The starting design is a 65-residue minibinder set against the DNA-binding domain of an excisionase-family protein from Flavobacterium.

Target sequence: MKPFTFEDLPNILGTLSLRVENIERLLKEIQNRSPEDEDAGLMTIIEASKLIRLSVATIYSKVCRNEIPVSKQGKQLYFLRSELLDWIKAGRIKTISELQTEVDQKCKNRD

Starting design: SEYYPMSEEEIFEYANDVMMAIIDGEASLATLRRAIRRLEVQDSEEAKEFAAALREEYEEKLAAQ

The two are predicted to dock like this:
């Protein structure tokens, strides 16, 4: 590999600048990849319907009643994936075993 | 006419507009009745689901008068 000369610097700097710009462009394209690669990305109502397996009509009904996490901007509804998953978890129905444990804990308190 | 056949895309767009009007507080009882009638006559499960959701909103709005 031969050493760089001073006369090579303008061409080398121009080439590096272009390569940096291309790398920046490619990184932005990767960041804008399919929503399937984003855990906390915004979703449309159709995407939310697929994620939580409720019909679009059911989701609209819940939005009208303020029963589901959603953001509204003008005429568009956006759902954050992490909030929908947390919302599903919050609707968990306790098992009989879990309810019995809670009763036992209350009965064991001596103070 | 109120009973013309709608494509699946037309059903979604119409239902979306009506539901957004409900969310914005701009849907009258007359608007809800019209939307329910238009969607119930469609040969589409999606349209029937939207109509059922609208009937719930209609009944709540009627009860709140």
């Amino acid at each position: 590999m031969k050493p760089f000369t001073f006369e090579d610097l303008p061409n080398i700097l121009g080439t590096l600048s272009l390569r940096v710009e291309n790398i920046e462009r490619l990184l932005k394209e990767i960041q804008n990849r399919s929503p399937e690669d984003e855990d906390a990305g915004l979703m449309t109502i159709i995407e939310a319907s697929k994620l939580i397996r409720l019909s679009v009509a059911t989701i609209y009904s819940k939005v009208c009643r303020n029963e589901i996490p959603v953001s509204k901007q003008g005429k568009q509804l956006y759902f954050l994936r992490s909030e929908l998953l947390d919302w599903i978890k919050a609707g968990r129905i306790k098992t009989i075993s879990e309810l019995q444990t809670e009763v036992d804990q209350k009965c064991k308190n001596r103070d | 006419s109120e009973y013309y056949p709608m494509s699946e895309e037309e059903i979604f767009e119409y239902a979306n507009d009506v539901m957004m009007a409900i969310i914005d507080g701009e849907a009258s009882l007359a608007t809800l009745r019209r939307a329910i009638r238009r969607l119930e006559v469609q040969d589409s499960e999606e349209a029937k689901e939207f109509a059922a959701a609208l009937r719930e909103e209609y009944e709540e709005k009627l009860a709140a008068q």

The binder meets the target with its first and third helices. On helix 1, F12 rests against target I46 and V56, while N16 and M19 both touch target Y60, with N16 also hydrogen bonding to it. Binder M20 lies along target K72, K75 and L77, binder I22 meets target C64, and binder I23 reaches target Y60, V63 and K72. Binder D24 forms salt bridges with target K72 and K75.

On helix 3, F50 covers target V56, A57 and Y60. Binder E56, E57 and E60 pair with the positive charge of target R65, and E57 also touches target C64. All structures and outcomes here are computed predictions, not measurements. Each candidate makes one substitution in the template, meaning the best design so far.

Does A53V, on helix 3, reduce the binder's predicted affinity for the target?

Prediction: No, it raises it. Alanine only grazes target A57 and S61, whereas valine sits against both. Its two extra methyl groups probably fill a small gap between the binder and this target helix. A53V becomes part of the template.

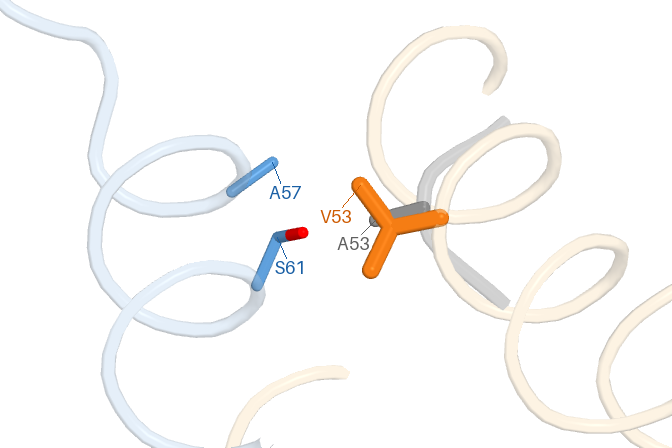
A53V beside target A57 and S61, with the old side chain in gray, the new one in orange and the target's residues in blue. In every panel, a dashed line is a polar contact in that particular model; the discussion ignores those that don't recur across predictions.

Is the target expected to be bound less tightly after M20Y, on helix 1?

Prediction: Yes, far less tightly. Methionine runs along target K72, K75 and L77. Tyrosine keeps the last two contacts and hydrogen bonds to the backbone of target K75, but loses touch with target K72. A flexible side chain may follow the hydrocarbon stems of these lysines better than a rigid ring can. The template keeps M20.

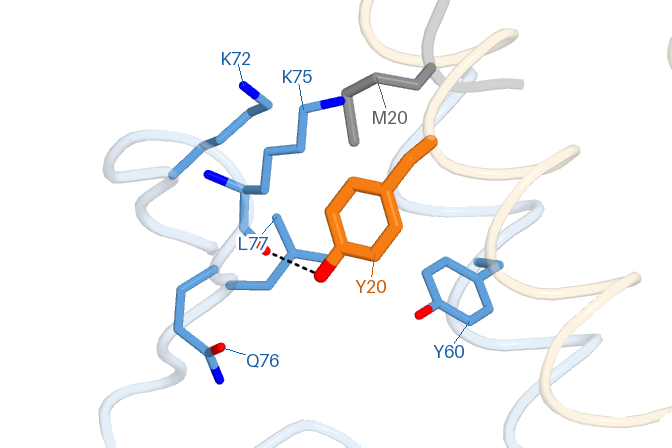
M20Y with target Y60, K72, K75, Q76 and L77.

Does N16Y, on helix 1, give the binder better predicted affinity than the template has?

Prediction: No, much poorer affinity. Like the template's asparagine, tyrosine touches target Y60, and it adds a hydrogen bond to the backbone of target K75. Meanwhile binder I23 loses its contact with target Y60. The long ring may be hard to accommodate here, although the contacts alone do not explain so large a loss.

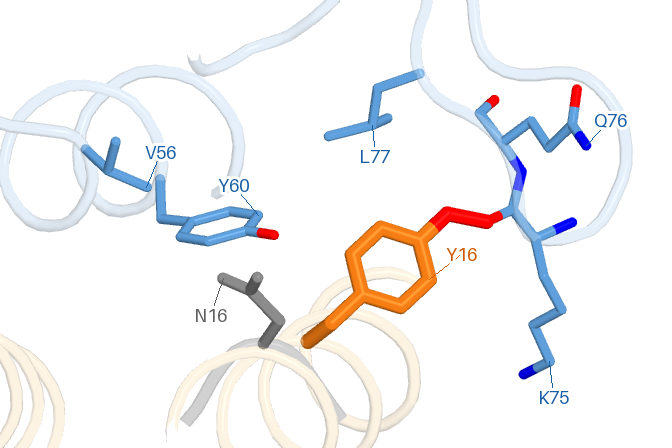
N16Y with target V56, Y60, K75, Q76 and L77.

Does N16W reduce the binder's modelled affinity for the target?

Prediction: Yes, it reduces it greatly. Asparagine rests against target Y60, but tryptophan cannot be placed reliably, so its contacts are unknown. Together with the tyrosine result, this suggests that the site has limited room. N16 stays in the template.

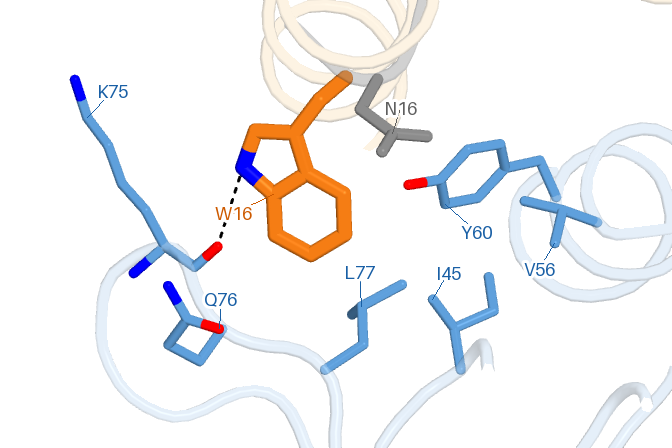
N16W with nearby target residues, including V56, Y60, K75 and L77.

Will the target be bound less tightly in the model after M19F, on helix 1?

Prediction: No, more tightly. Methionine touches target Y60, while phenylalanine spans both Y60 and C64 of the target. A flat, nonpolar ring plausibly suits the surface formed by that tyrosine and cysteine. The gain comes even though binder F12 leaves target I46, binder I23 leaves target Y60, and binder E49 loses a hydrogen bond to target S55. M19F joins A53V in the template.

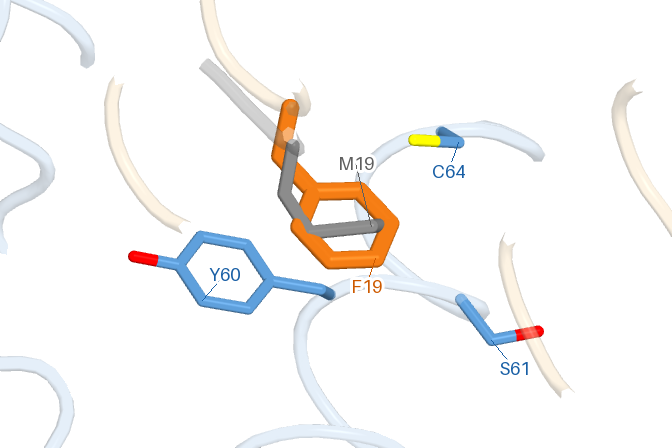
M19F with target Y60, S61 and C64.

Does I23P, on helix 1, give better computed affinity than the template has?

Prediction: No, poorer affinity. Isoleucine contacts target V63 and K72; proline gives up both and meets target C64 instead, while binder N16 gains packing against target Y60. Proline has a shorter reach and lacks the backbone NH used in helical hydrogen bonding, and either could contribute to the loss. The template retains I23.

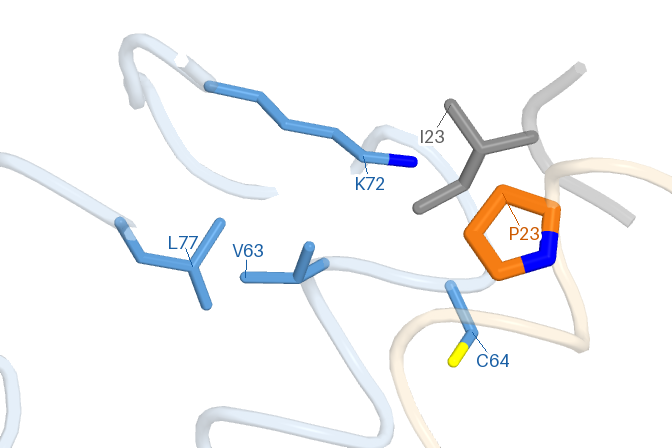
I23P with target V63, C64, K72 and L77.

Does F19A reduce the binder's predicted affinity for the target?

Prediction: Yes, it reduces it sharply. Alanine still touches target Y60 but no longer reaches target C64. Binder F12 and E49 recover their contacts with target I46 and S55, respectively, while binder E57 loses its salt bridge to target R65. The surface covered by the phenyl ring appears to matter more than the recovered contacts, and F19 stays.

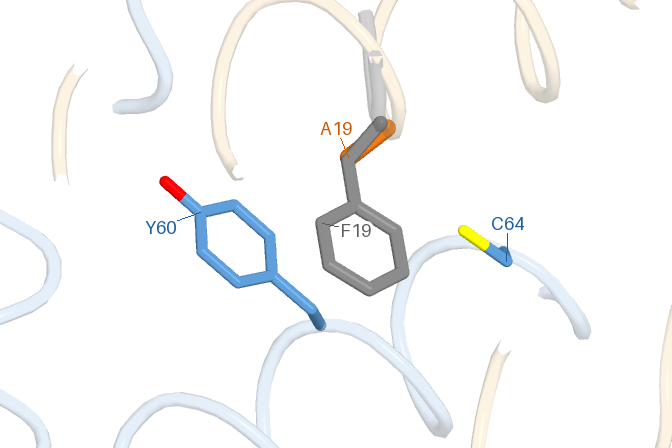
F19A with target Y60 and C64.

Is the target expected to be held less tightly after E46S, on helix 3?

Prediction: No, about equally tightly. Neither glutamate nor serine makes a lasting contact with the target from this position, so removing the charge probably changes little at the interface. The substitution is not carried forward.

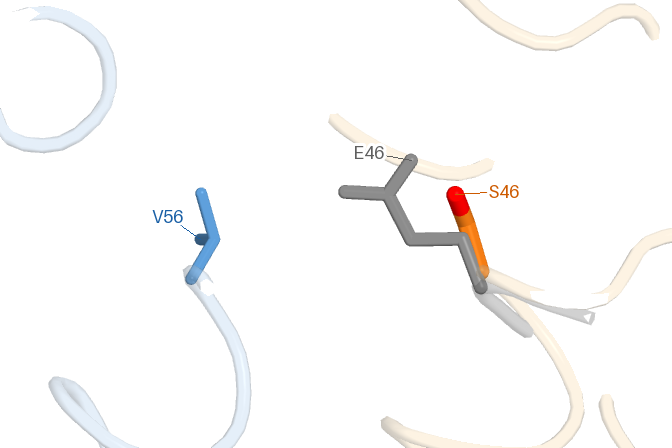
E46S with target V56.

Does F50G, on helix 3, give the binder better modelled affinity than the template has?

Prediction: No, poorer affinity. Phenylalanine covers target V56, A57 and Y60, whereas glycine only brushes target A57. Binder F12 regains target I46, but that does not make up the difference. Uncovering a largely nonpolar patch is the likely cost, and glycine may also loosen the helix. The template keeps F50.

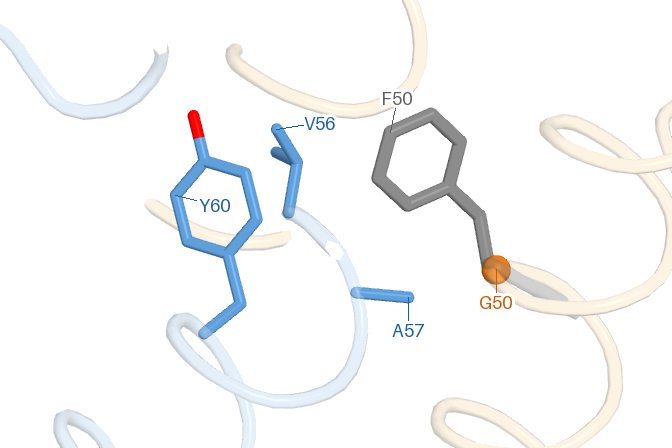
F50G with target V56, A57 and Y60.

Does E46L reduce the binder's computed affinity for the target?

Prediction: No, it leaves it about as is. Leucine, like the glutamate it replaces, finds no consistent partner on the target, though binder F12 picks up target I46. A hydrophobic side chain presumably helps only where there is a surface to bury it against. The template is unchanged.

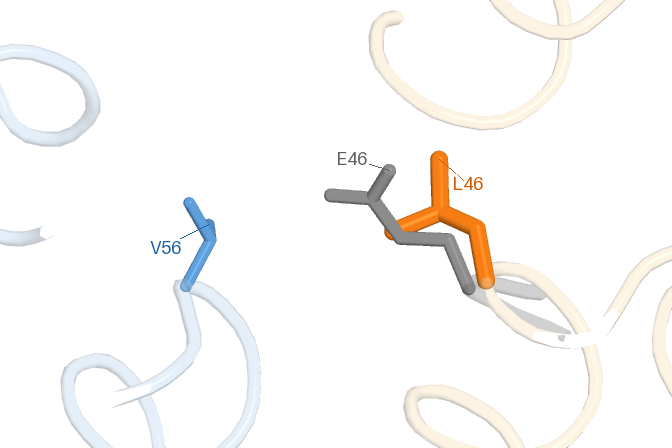
E46L with target V56.

Will the target be bound less tightly in the model after F19Y?

Prediction: Yes, less tightly. Tyrosine keeps the contact with target Y60 but loses the one with target C64. Elsewhere, binder E49 gains a hydrogen bond to target S55 and a contact with target A57. The only chemical difference is a hydroxyl group, whose bulk or polarity may shift the ring away from the cysteine. Phenylalanine remains in the template.

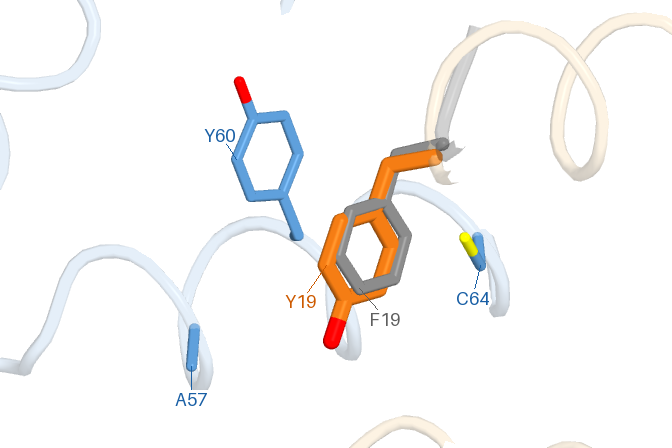
F19Y with target A57, Y60 and C64.

Does I23Q give better predicted affinity than the template has?

Prediction: No, about equal affinity. Glutamine keeps isoleucine's contact with target K72 but not with target V63. Binder N16 and M20 gain packing against target Y60, and binder F12 against target I46, which may offset that loss. Since this candidate does without target V63, the earlier trouble with proline more likely involves the backbone or the loss of target K72. I23 stays.

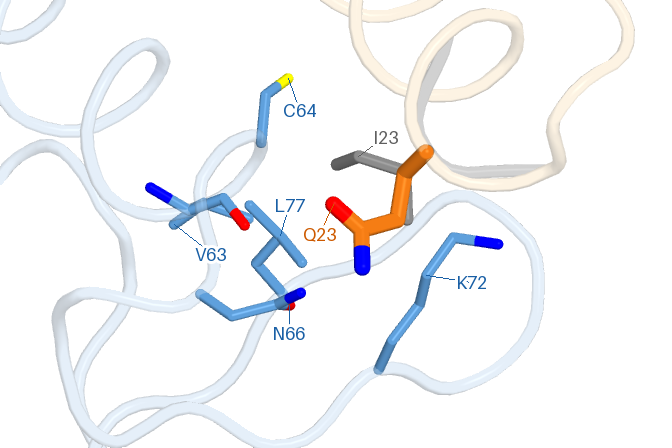
I23Q with target V63, C64, N66, K72 and L77.

Does E60W, on helix 3, reduce the binder's expected affinity for the target?

Prediction: No, it leaves it roughly unchanged. The salt bridge to target R65 gives way to tryptophan lying against that arginine, and binder E57 gains a contact with target C64. Aromatic rings can interact favorably with arginine, so this may be an even trade. The template keeps E60.

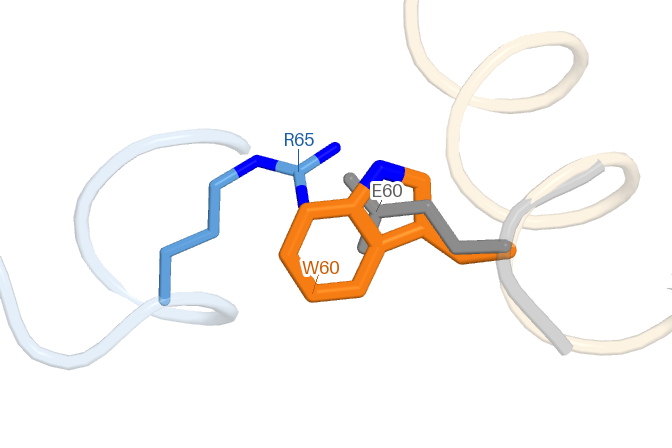
E60W with target R65.

Is the target predicted to be bound less tightly after V53F?

Prediction: Yes, far less tightly. Valine sits on target A57 and S61, while phenylalanine lies on target Y60, S61 and C64. Contacts change across the interface: binder F19 gains target V63 and L77, and binder F12 gains target I46, but binder I22, I23 and F50 lose target C64, V63 and V56, respectively. The ring seems too large for the gap and probably displaces its neighbors. V53 stays.

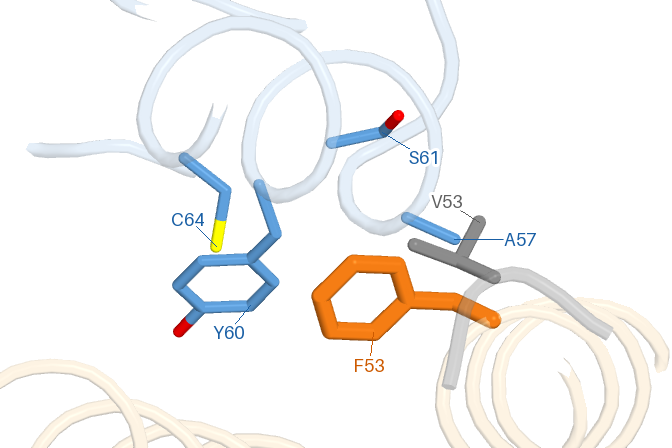
V53F with target A57, Y60, S61 and C64.

Does V53L give the binder better computed affinity than the template has?

Prediction: No, much poorer affinity. Leucine touches target A57 and S61 just as valine does, and binder E49 adds a hydrogen bond to target S55 and a contact with target A57. These contacts do not account for the drop. One possibility is that leucine, longer and branched farther from the backbone, keeps the helices from sitting as closely. The template again keeps valine.

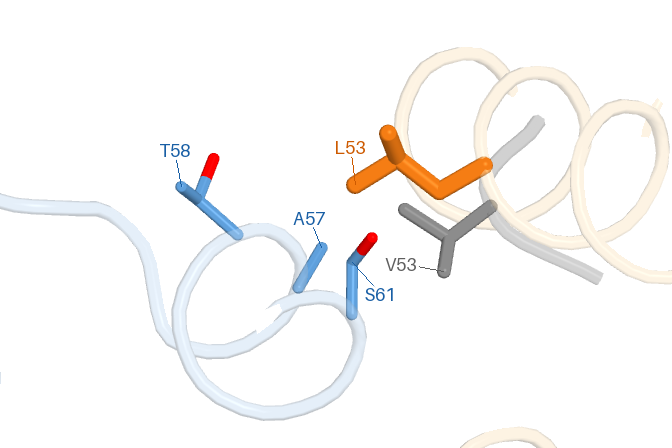
V53L with target A57, T58 and S61.

Does E60L reduce the binder's modelled affinity for the target?

Prediction: No, it stays about the same. Leucine cannot form the salt bridge and only skims target R65, while binder E57 gains target C64. With glutamate, tryptophan and leucine all faring alike, this particular charge pair seems dispensable. The substitution is not adopted.

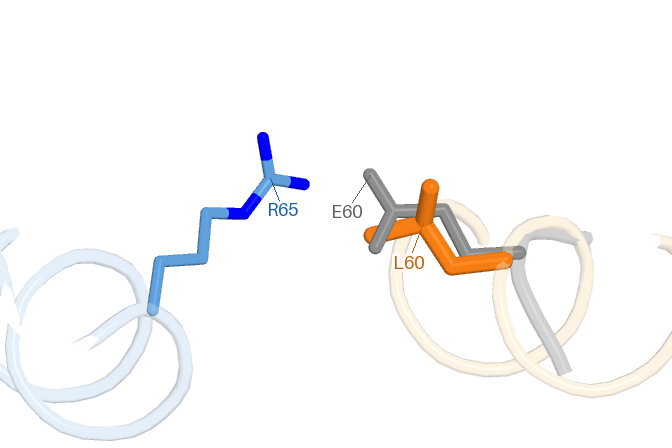
E60L with target R65.

Is the target expected to be bound less tightly after N16H?

Prediction: No, more tightly. In the current template, asparagine hydrogen bonds to target Y60 and to the backbone of target K75. Histidine keeps both bonds and adds packing against target Y60. Its compact, polar ring probably supplies extra surface without the bulk of tyrosine or tryptophan, although those candidates come from a template without M19F. N16H is carried forward.

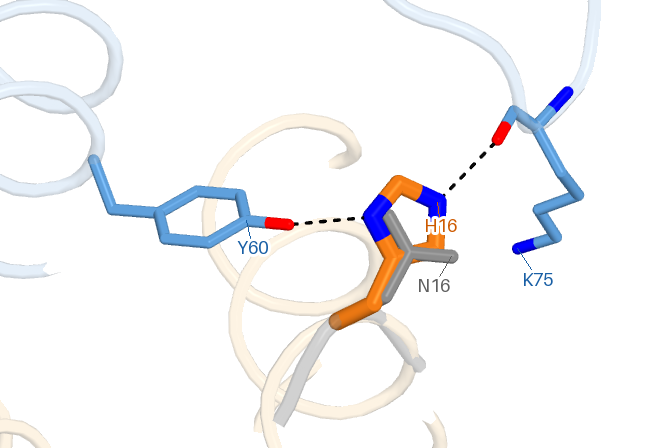
N16H with target Y60 and K75.

The best design overall combines N16H, M19F and A53V. It is predicted to bind far better than the starting design, and its interface is modelled with confidence.

Final design: SEYYPMSEEEIFEYAHDVFMAIIDGEASLATLRRAIRRLEVQDSEEAKEFAAVLREEYEEKLAAQ

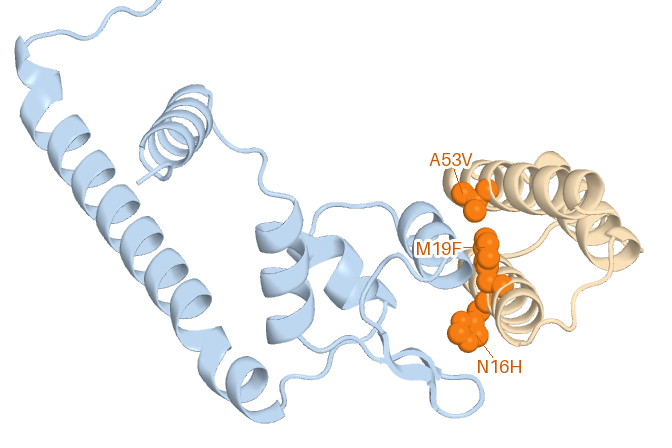
The whole final complex, with the target in pale blue, the binder in pale orange and the substituted side chains H16, F19 and V53 as orange spheres.

The predictions favor a binder that fits closely around target Y60 and the helix that carries it. At binder position 16 they favor a compact ring that can both pack and hydrogen bond, at 19 a nonpolar phenyl ring, and at 53 a small branched side chain, valine, against target A57 and S61. They also favor keeping the aromatic binder F50 over target V56, A57 and Y60, and the flexible binder M20 along target K72, K75 and L77.

Around this center, binder F12, I22 and I23 add nonpolar contacts, binder D24 pairs with target K72, and binder E57 and E60 pair with target R65. There is some freedom at the edges, since binder positions 46 and 60 accept the replacements tried and position 23 accepts glutamine. The predictions disfavor tyrosine or tryptophan at binder position 16, tyrosine at 19 or 20, leucine or phenylalanine at 53, proline at 23, and stripping the ring from 19 or 50. Against this target, a side chain of the right size and shape appears to count for more than an extra hydrogen bond.